# A nanobody interface with Giardia nuclear transport factor 2

Target, nuclear transport factor 2 from Giardia intestinalis: MDPNSLASSFVQHYYSNFCNQATRANVLSLYSPTAQMIFNGTHCRGIEAIQQQLERMSFKTVNIPNPTISAMDLGGRYLVKVSGLLSIDDSNQPIGFAHVFVLGSNNGSFYIEGEIFSFAIN

Starting nanobody (VHH): QVQLVESGGGVVQPGRSLRLSCAASGFTFSSYYMGWYRQAPGKQRELVASIIGKGVPINYADSVKGRFTISRDNSKNTMYLQMNSLKPEDTAVYYCARLAPRFSPGGPKADYWGQGTQVTVSS

The site took in the target's helical stretches at Leu6 to His13, Ala25 to Leu30 and Ile47 to Glu55, a loop at Tyr31 to Pro33, and a strand at Ser109 to Tyr111. Numbering is sequential along each chain, with no antibody scheme applied. All structures and binding outcomes here were predicted by computation, and none came from an assay. Each step mutated the nanobody and was compared with the reference, the best design up to that point.

## CDR1 and the target loop

The first step, alanine in place of Ser31 and arginine in place of Tyr33, outperformed the starting design in silico. Both CDR1 positions kept their partners, 31 lying against target Pro33 and 33 against target Ser29, so the contacts did not explain the gain. Both mutations were carried forward.

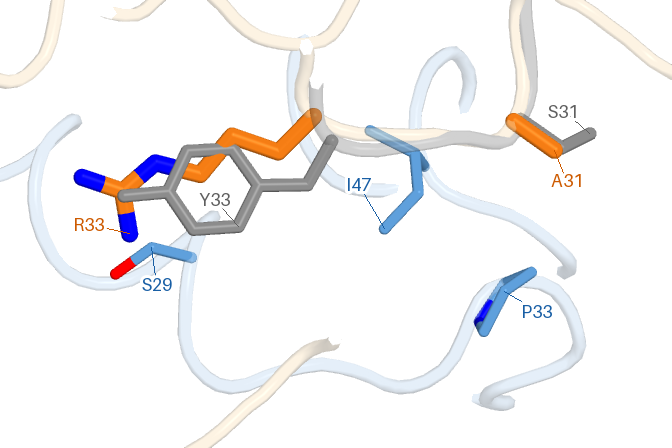
Ala31 and Arg33 near target Ser29, Pro33 and Ile47, with old side chains gray, new ones orange and target residues blue. Throughout, dashed lines are the polar contacts of just the one model drawn; a bond that most other predictions lack is treated as absent in the text.

## CDR2 and CDR3 across the helices and strand

Histidine in place of Ile52, with tyrosine in place of both Pro101 and Phe103, was far less likely to bind, by the model. The variant could not be placed reliably. In the reference, CDR2 Ile52 lay on target Leu28 and Ile47, and CDR3 Pro101 on the target loop and Tyr111. Phe103 sat among target Leu6, Ser9, Phe10, His13 and Phe110, sharing a backbone hydrogen bond with the last. Added bulk or polarity may have suited these largely nonpolar surfaces poorly.

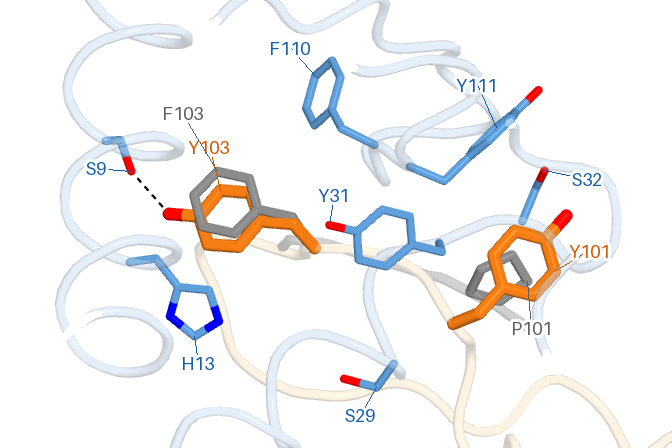
Tyr101 and Tyr103 with target Ser9, His13, Tyr31, Phe110 and Tyr111.

In CDR2, threonine in place of Lys54, aspartate in place of Gly55 and alanine in place of Pro57 were superior by the score and entered the reference. Thr54 kept the lysine's contact with target Glu48 and its backbone hydrogen bond to target Gln51, and added a side-chain bond to that glutamine. Asp55 also bonded to Gln51, where glycine had made no lasting contact, although it lay near the like charge of target Glu55. Position 57 stayed off the target, while binder Val56 gained target Ala25 and lost Gln51. The new hydrogen bonds plausibly outweighed the repulsion, but no mutation was tested alone.

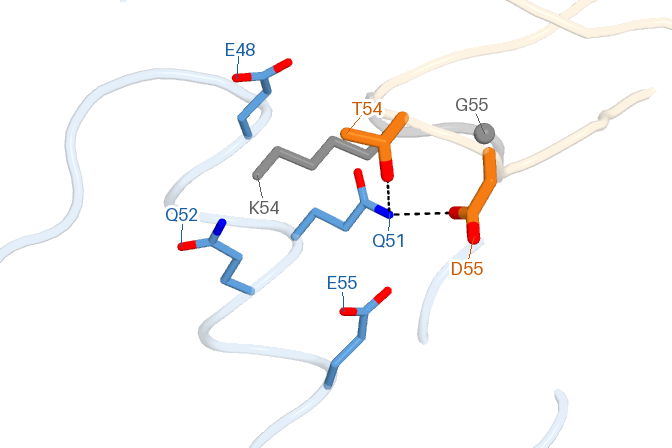
Thr54 and Asp55 beside target Glu48, Gln51, Gln52 and Glu55.

Glutamine in place of Arg102 and arginine in place of Lys109, both in CDR3, were computed to be strongly unfavorable. No dependable complex emerged. Arg102 had hydrogen-bonded to target Ser109 and, backbone to backbone, to target Ser29, whereas binder Lys109 had no steady partner. Losing the Ser109 bond may have mattered in this version of the loop.

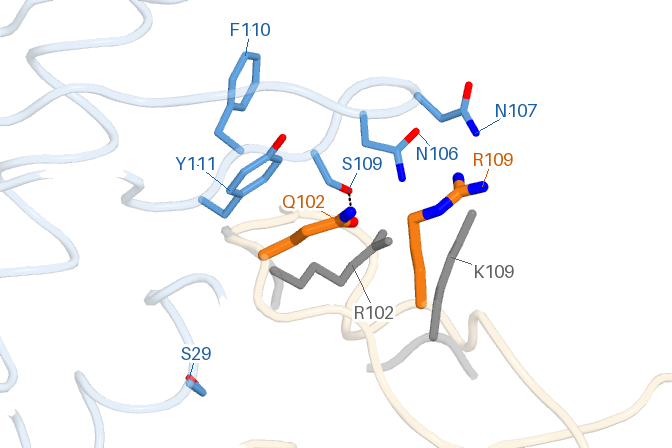
Gln102 and Arg109 with target Ser29, Asn106, Ser109 and Phe110.

## CDR1 between loop and helix

Tyrosine in place of Ala31, alanine in place of Tyr32 and tyrosine in place of Arg33 underperformed the reference in silico. Binder Tyr31 reached target Ile47 and Glu48, hydrogen-bonding to the latter, but neither it nor Ala32 retained the contact with target Pro33. Position 33 stayed on target Ser29. Binder Ile58 and Arg102 gained packing against target Asn26 and Ser109, respectively, while binder Ser30, Thr54 and Asn74 all lost Glu48. The new contacts apparently did not repay those given up.

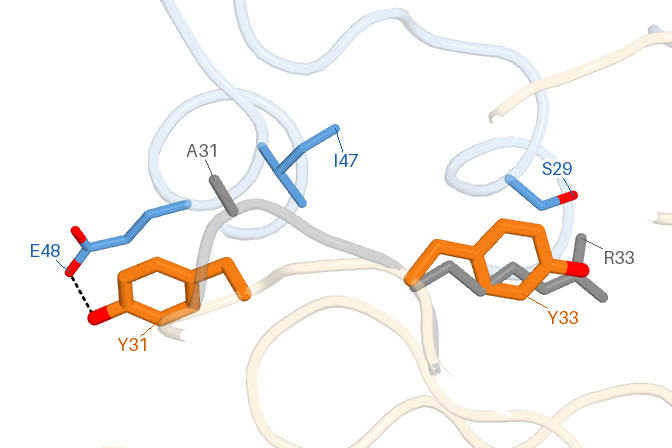
Binder Tyr31 and Tyr33 near target Ser29, Ile47 and Glu48, with the old binder overlaid on the new pose.

## CDR3 along the strand, with the neighboring loops

With serine in place of Ala31, proline in place of Thr54 and glutamine in place of Arg102, the design was far inferior by the score. Its position on the target was uncertain. Proline lacks the hydroxyl that Thr54 offered target Gln51 and restricts the backbone, but its effect could not be separated from the changes facing target Pro33 and Ser109.

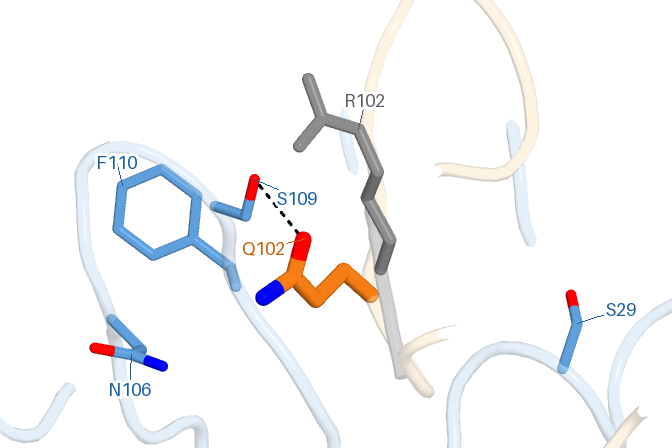
Gln102 with target Ser29, Asn106, Ser109 and Phe110.

Glutamine in place of Arg102, glycine in place of Ser104 and arginine in place of Lys109 made binding more likely, by the model, and all three were retained. Gln102 kept the backbone bond to target Ser29 but not the bond to target Ser109. Gly104 gave up the serine's glancing contact with target Gly108 and Ser109, Arg109 only grazed target Asn106, and binder Phe103 lost a contact with target Leu30. Only Gly104 distinguished this variant from the strongly unfavorable Gln102 and Arg109 pair, so it made the difference in that background. Glycine may have allowed a CDR3 backbone shape that serine disfavored.

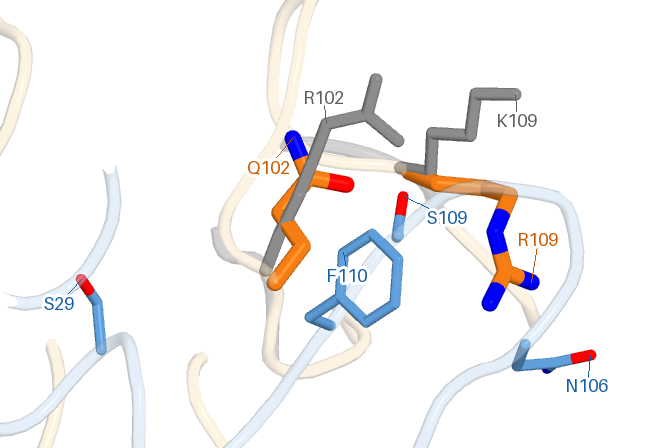
Gln102 and Arg109 near target Ser29, Asn106, Ser109 and Phe110.

## Around target Leu28, Glu48 and Gln51

Tyrosine in place of both Ser30 and Gly53 greatly underperformed in silico, yielding no trustworthy pose. CDR1 Ser30 had rested on target Glu48, and CDR2 Gly53 had just reached target Ile47 and Gln51. There may have been too little room for aromatic rings so close to that helix.

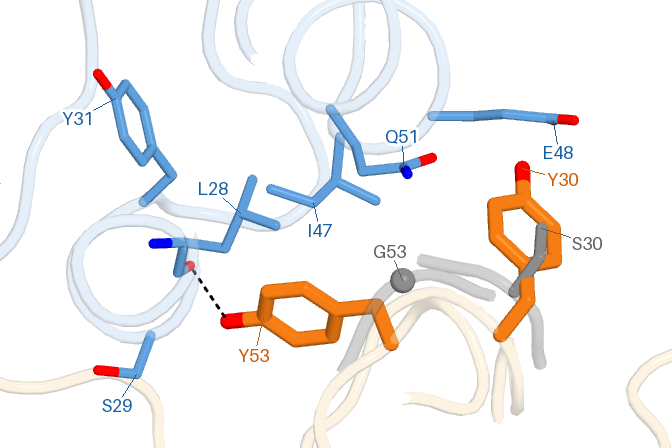
Tyr30 and Tyr53 with target Leu28, Ile47, Glu48 and Gln51.

The next step put serine in place of Thr54, methionine in place of Val56 and phenylalanine in place of Gln102, and was computed to be highly unfavorable. The model settled on no clear arrangement. In the reference, Thr54 engaged target Glu48 and Gln51, Val56 lay against target Ala25, Leu28 and Gln51, and the Gln102 backbone held target Ser29. Losing the compact branched side chains, or adding a ring at 102, could have disturbed this fit.

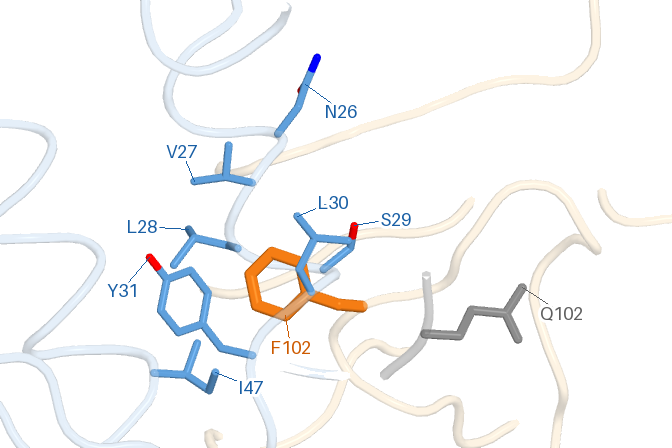
Phe102 near target Asn26, Leu28, Ser29 and Tyr31, with the variant overlaid on the earlier pose.

## The CDR3 pocket and the helix-facing side of CDR2

Valine in place of both Gly53 and Pro101, with methionine in place of Phe103, left the design much less likely to bind, by the model. Its contacts could not be assigned. Valine added bulk beside target Ile47 and removed the proline ring from the target loop, while flexible methionine replaced a flat ring in the pocket by target Phe110. Any of these could have been responsible.

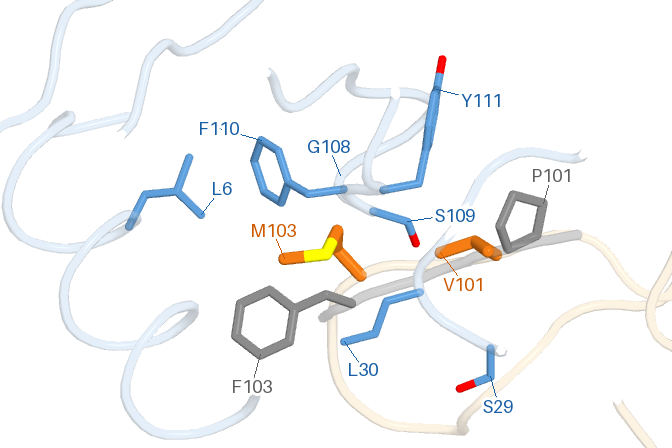
Val101 and Met103 near target Leu6, Ser29, Phe110 and Tyr111, with the variant overlaid on the earlier pose.

Asparagine in place of Arg33, aspartate in place of Gly53 and glutamate in place of Pro105 proved markedly inferior by the score, with no reliable placement. Arg33 had touched target Ser29, and CDR3 Pro105 had no lasting contact. An aspartate at 53 may have crowded the target helix or been repelled by its Glu48.

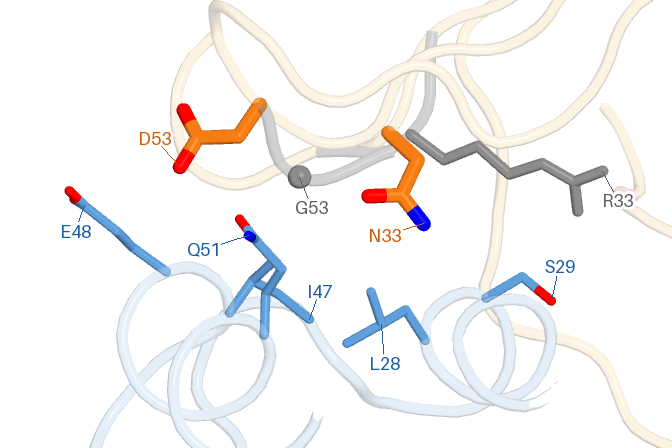
Asn33 and Asp53 with target Leu28, Ser29, Ile47, Glu48 and Gln51.

Histidine in place of Ile52 and glutamine in place of Pro101 underperformed by a wide margin in silico. The binding geometry was left undetermined. Both mutations brought polar groups to positions that had supplied nonpolar packing, on target Leu28 and Ile47 and on the target loop, which probably spoiled the match.

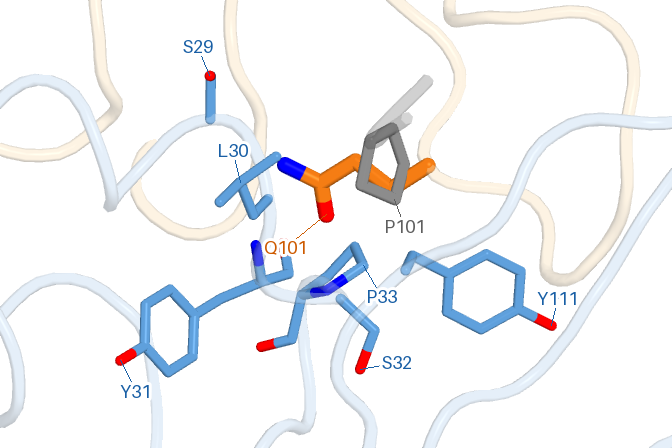
Gln101 near target Tyr31, Ser32, Pro33 and Tyr111, with the variant overlaid on the earlier pose.

Valine in place of Ile52 and leucine in place of Ile58 were computed to be favorable and became part of the reference. The shorter Val52 kept target Leu28 but released Ile47. Leu58 settled against target Asn26, where isoleucine had only brushed Asn26 and Ser29. Reshaping these CDR2 side chains while keeping them aliphatic seemed to improve the fit, though their contributions were not separated.

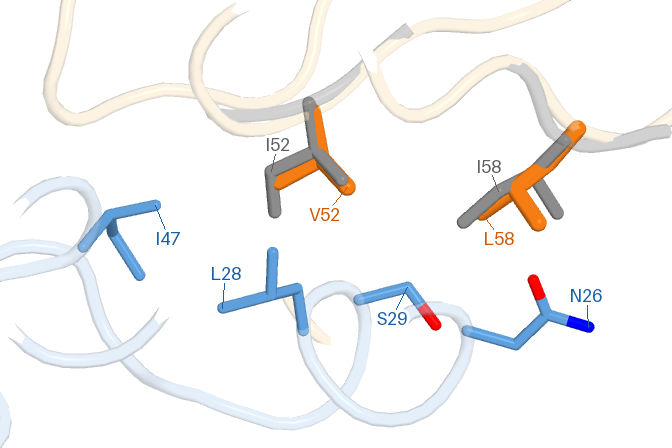
Val52 and Leu58 with target Asn26, Leu28, Ser29 and Ile47.

## The backbone contacts of CDR3

A variant with serine in place of Ala31, asparagine in place of Thr54 and proline in place of Gln102 was far less likely to bind, by the model. It gave no convincing complex. Proline has no amide hydrogen and constrains the chain, so it may have upset the backbone pairing with target Ser29. The other mutations could also have disturbed contacts with target Pro33, Glu48 and Gln51.

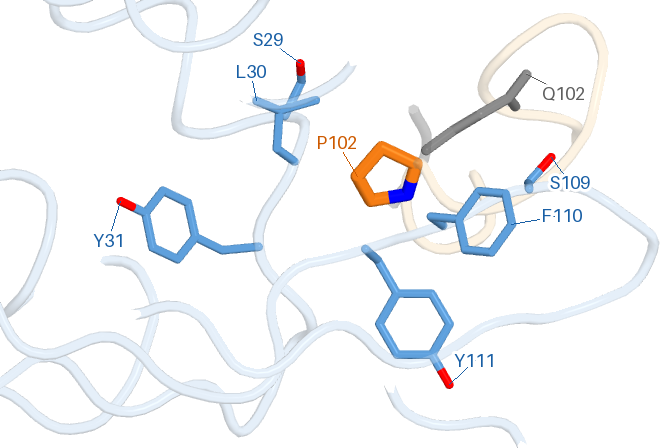
Pro102 near target Ser29, Tyr31, Ser109 and Tyr111, with the variant overlaid on the earlier pose.

Leucine in place of Pro101 and isoleucine in place of Phe103 were greatly inferior by the score, and the pose was unresolved. Both positions remained hydrophobic, which suggested that the target loop, the pocket by target Phe110, or both required the shape of the original rings as well.

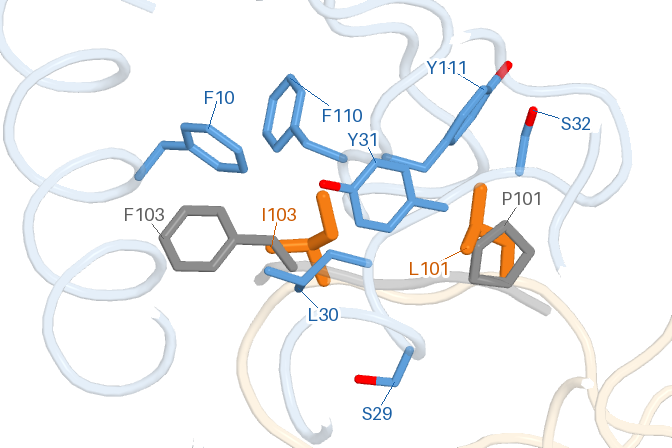
Leu101 and Ile103 with target Phe10, Tyr31, Ser32, Phe110 and Tyr111.

## The whole interface

The best design was the one that gained Val52 and Leu58, and it far outperformed the start in silico. It also carried Ala31, Arg33, Thr54, Asp55, Ala57, Gln102, Gly104 and Arg109.

Final nanobody: QVQLVESGGGVVQPGRSLRLSCAASGFTFSAYRMGWYRQAPGKQRELVASIVGTDVALNYADSVKGRFTISRDNSKNTMYLQMNSLKPEDTAVYYCARLAPQFGPGGPRADYWGQGTQVTVSS

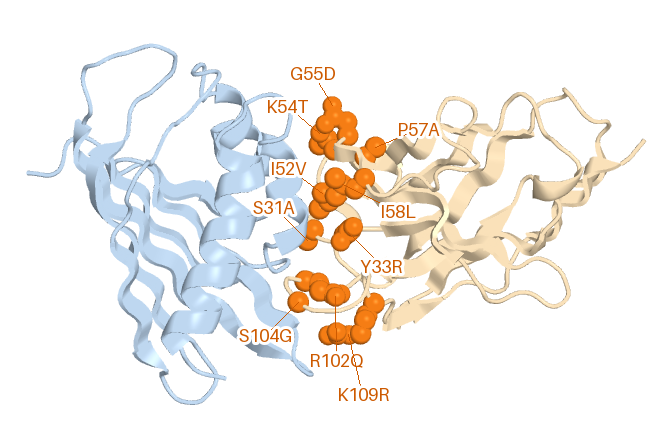
The final complex, with the target pale blue, the binder pale orange and side chains that differ from the start as orange spheres.

In CDR3, the predictions favored Pro101 against the target loop and Phe103 in the pocket, with backbone bonds from 102 and 103 to target Ser29 and Phe110. Glutamine at 102 was favored only in the variant with Gly104. In CDR2, they favored aliphatic side chains at 52, 56 and 58 over target Ala25, Asn26 and Leu28, and short hydrogen-bonding ones at 54 and 55 for target Gln51. In CDR1, they favored a small residue at 31 and tyrosine at 32 on target Pro33, with Arg33 on target Ser29, while Ser30 and framework Asn74 held target Glu48.

The predictions argued against replacing Pro101 or Phe103, enlarging Gly53, or introducing histidine at 52, tyrosine at 30 or 31, or proline at 54 or 102. Each of these cautions came from mutations made in combination.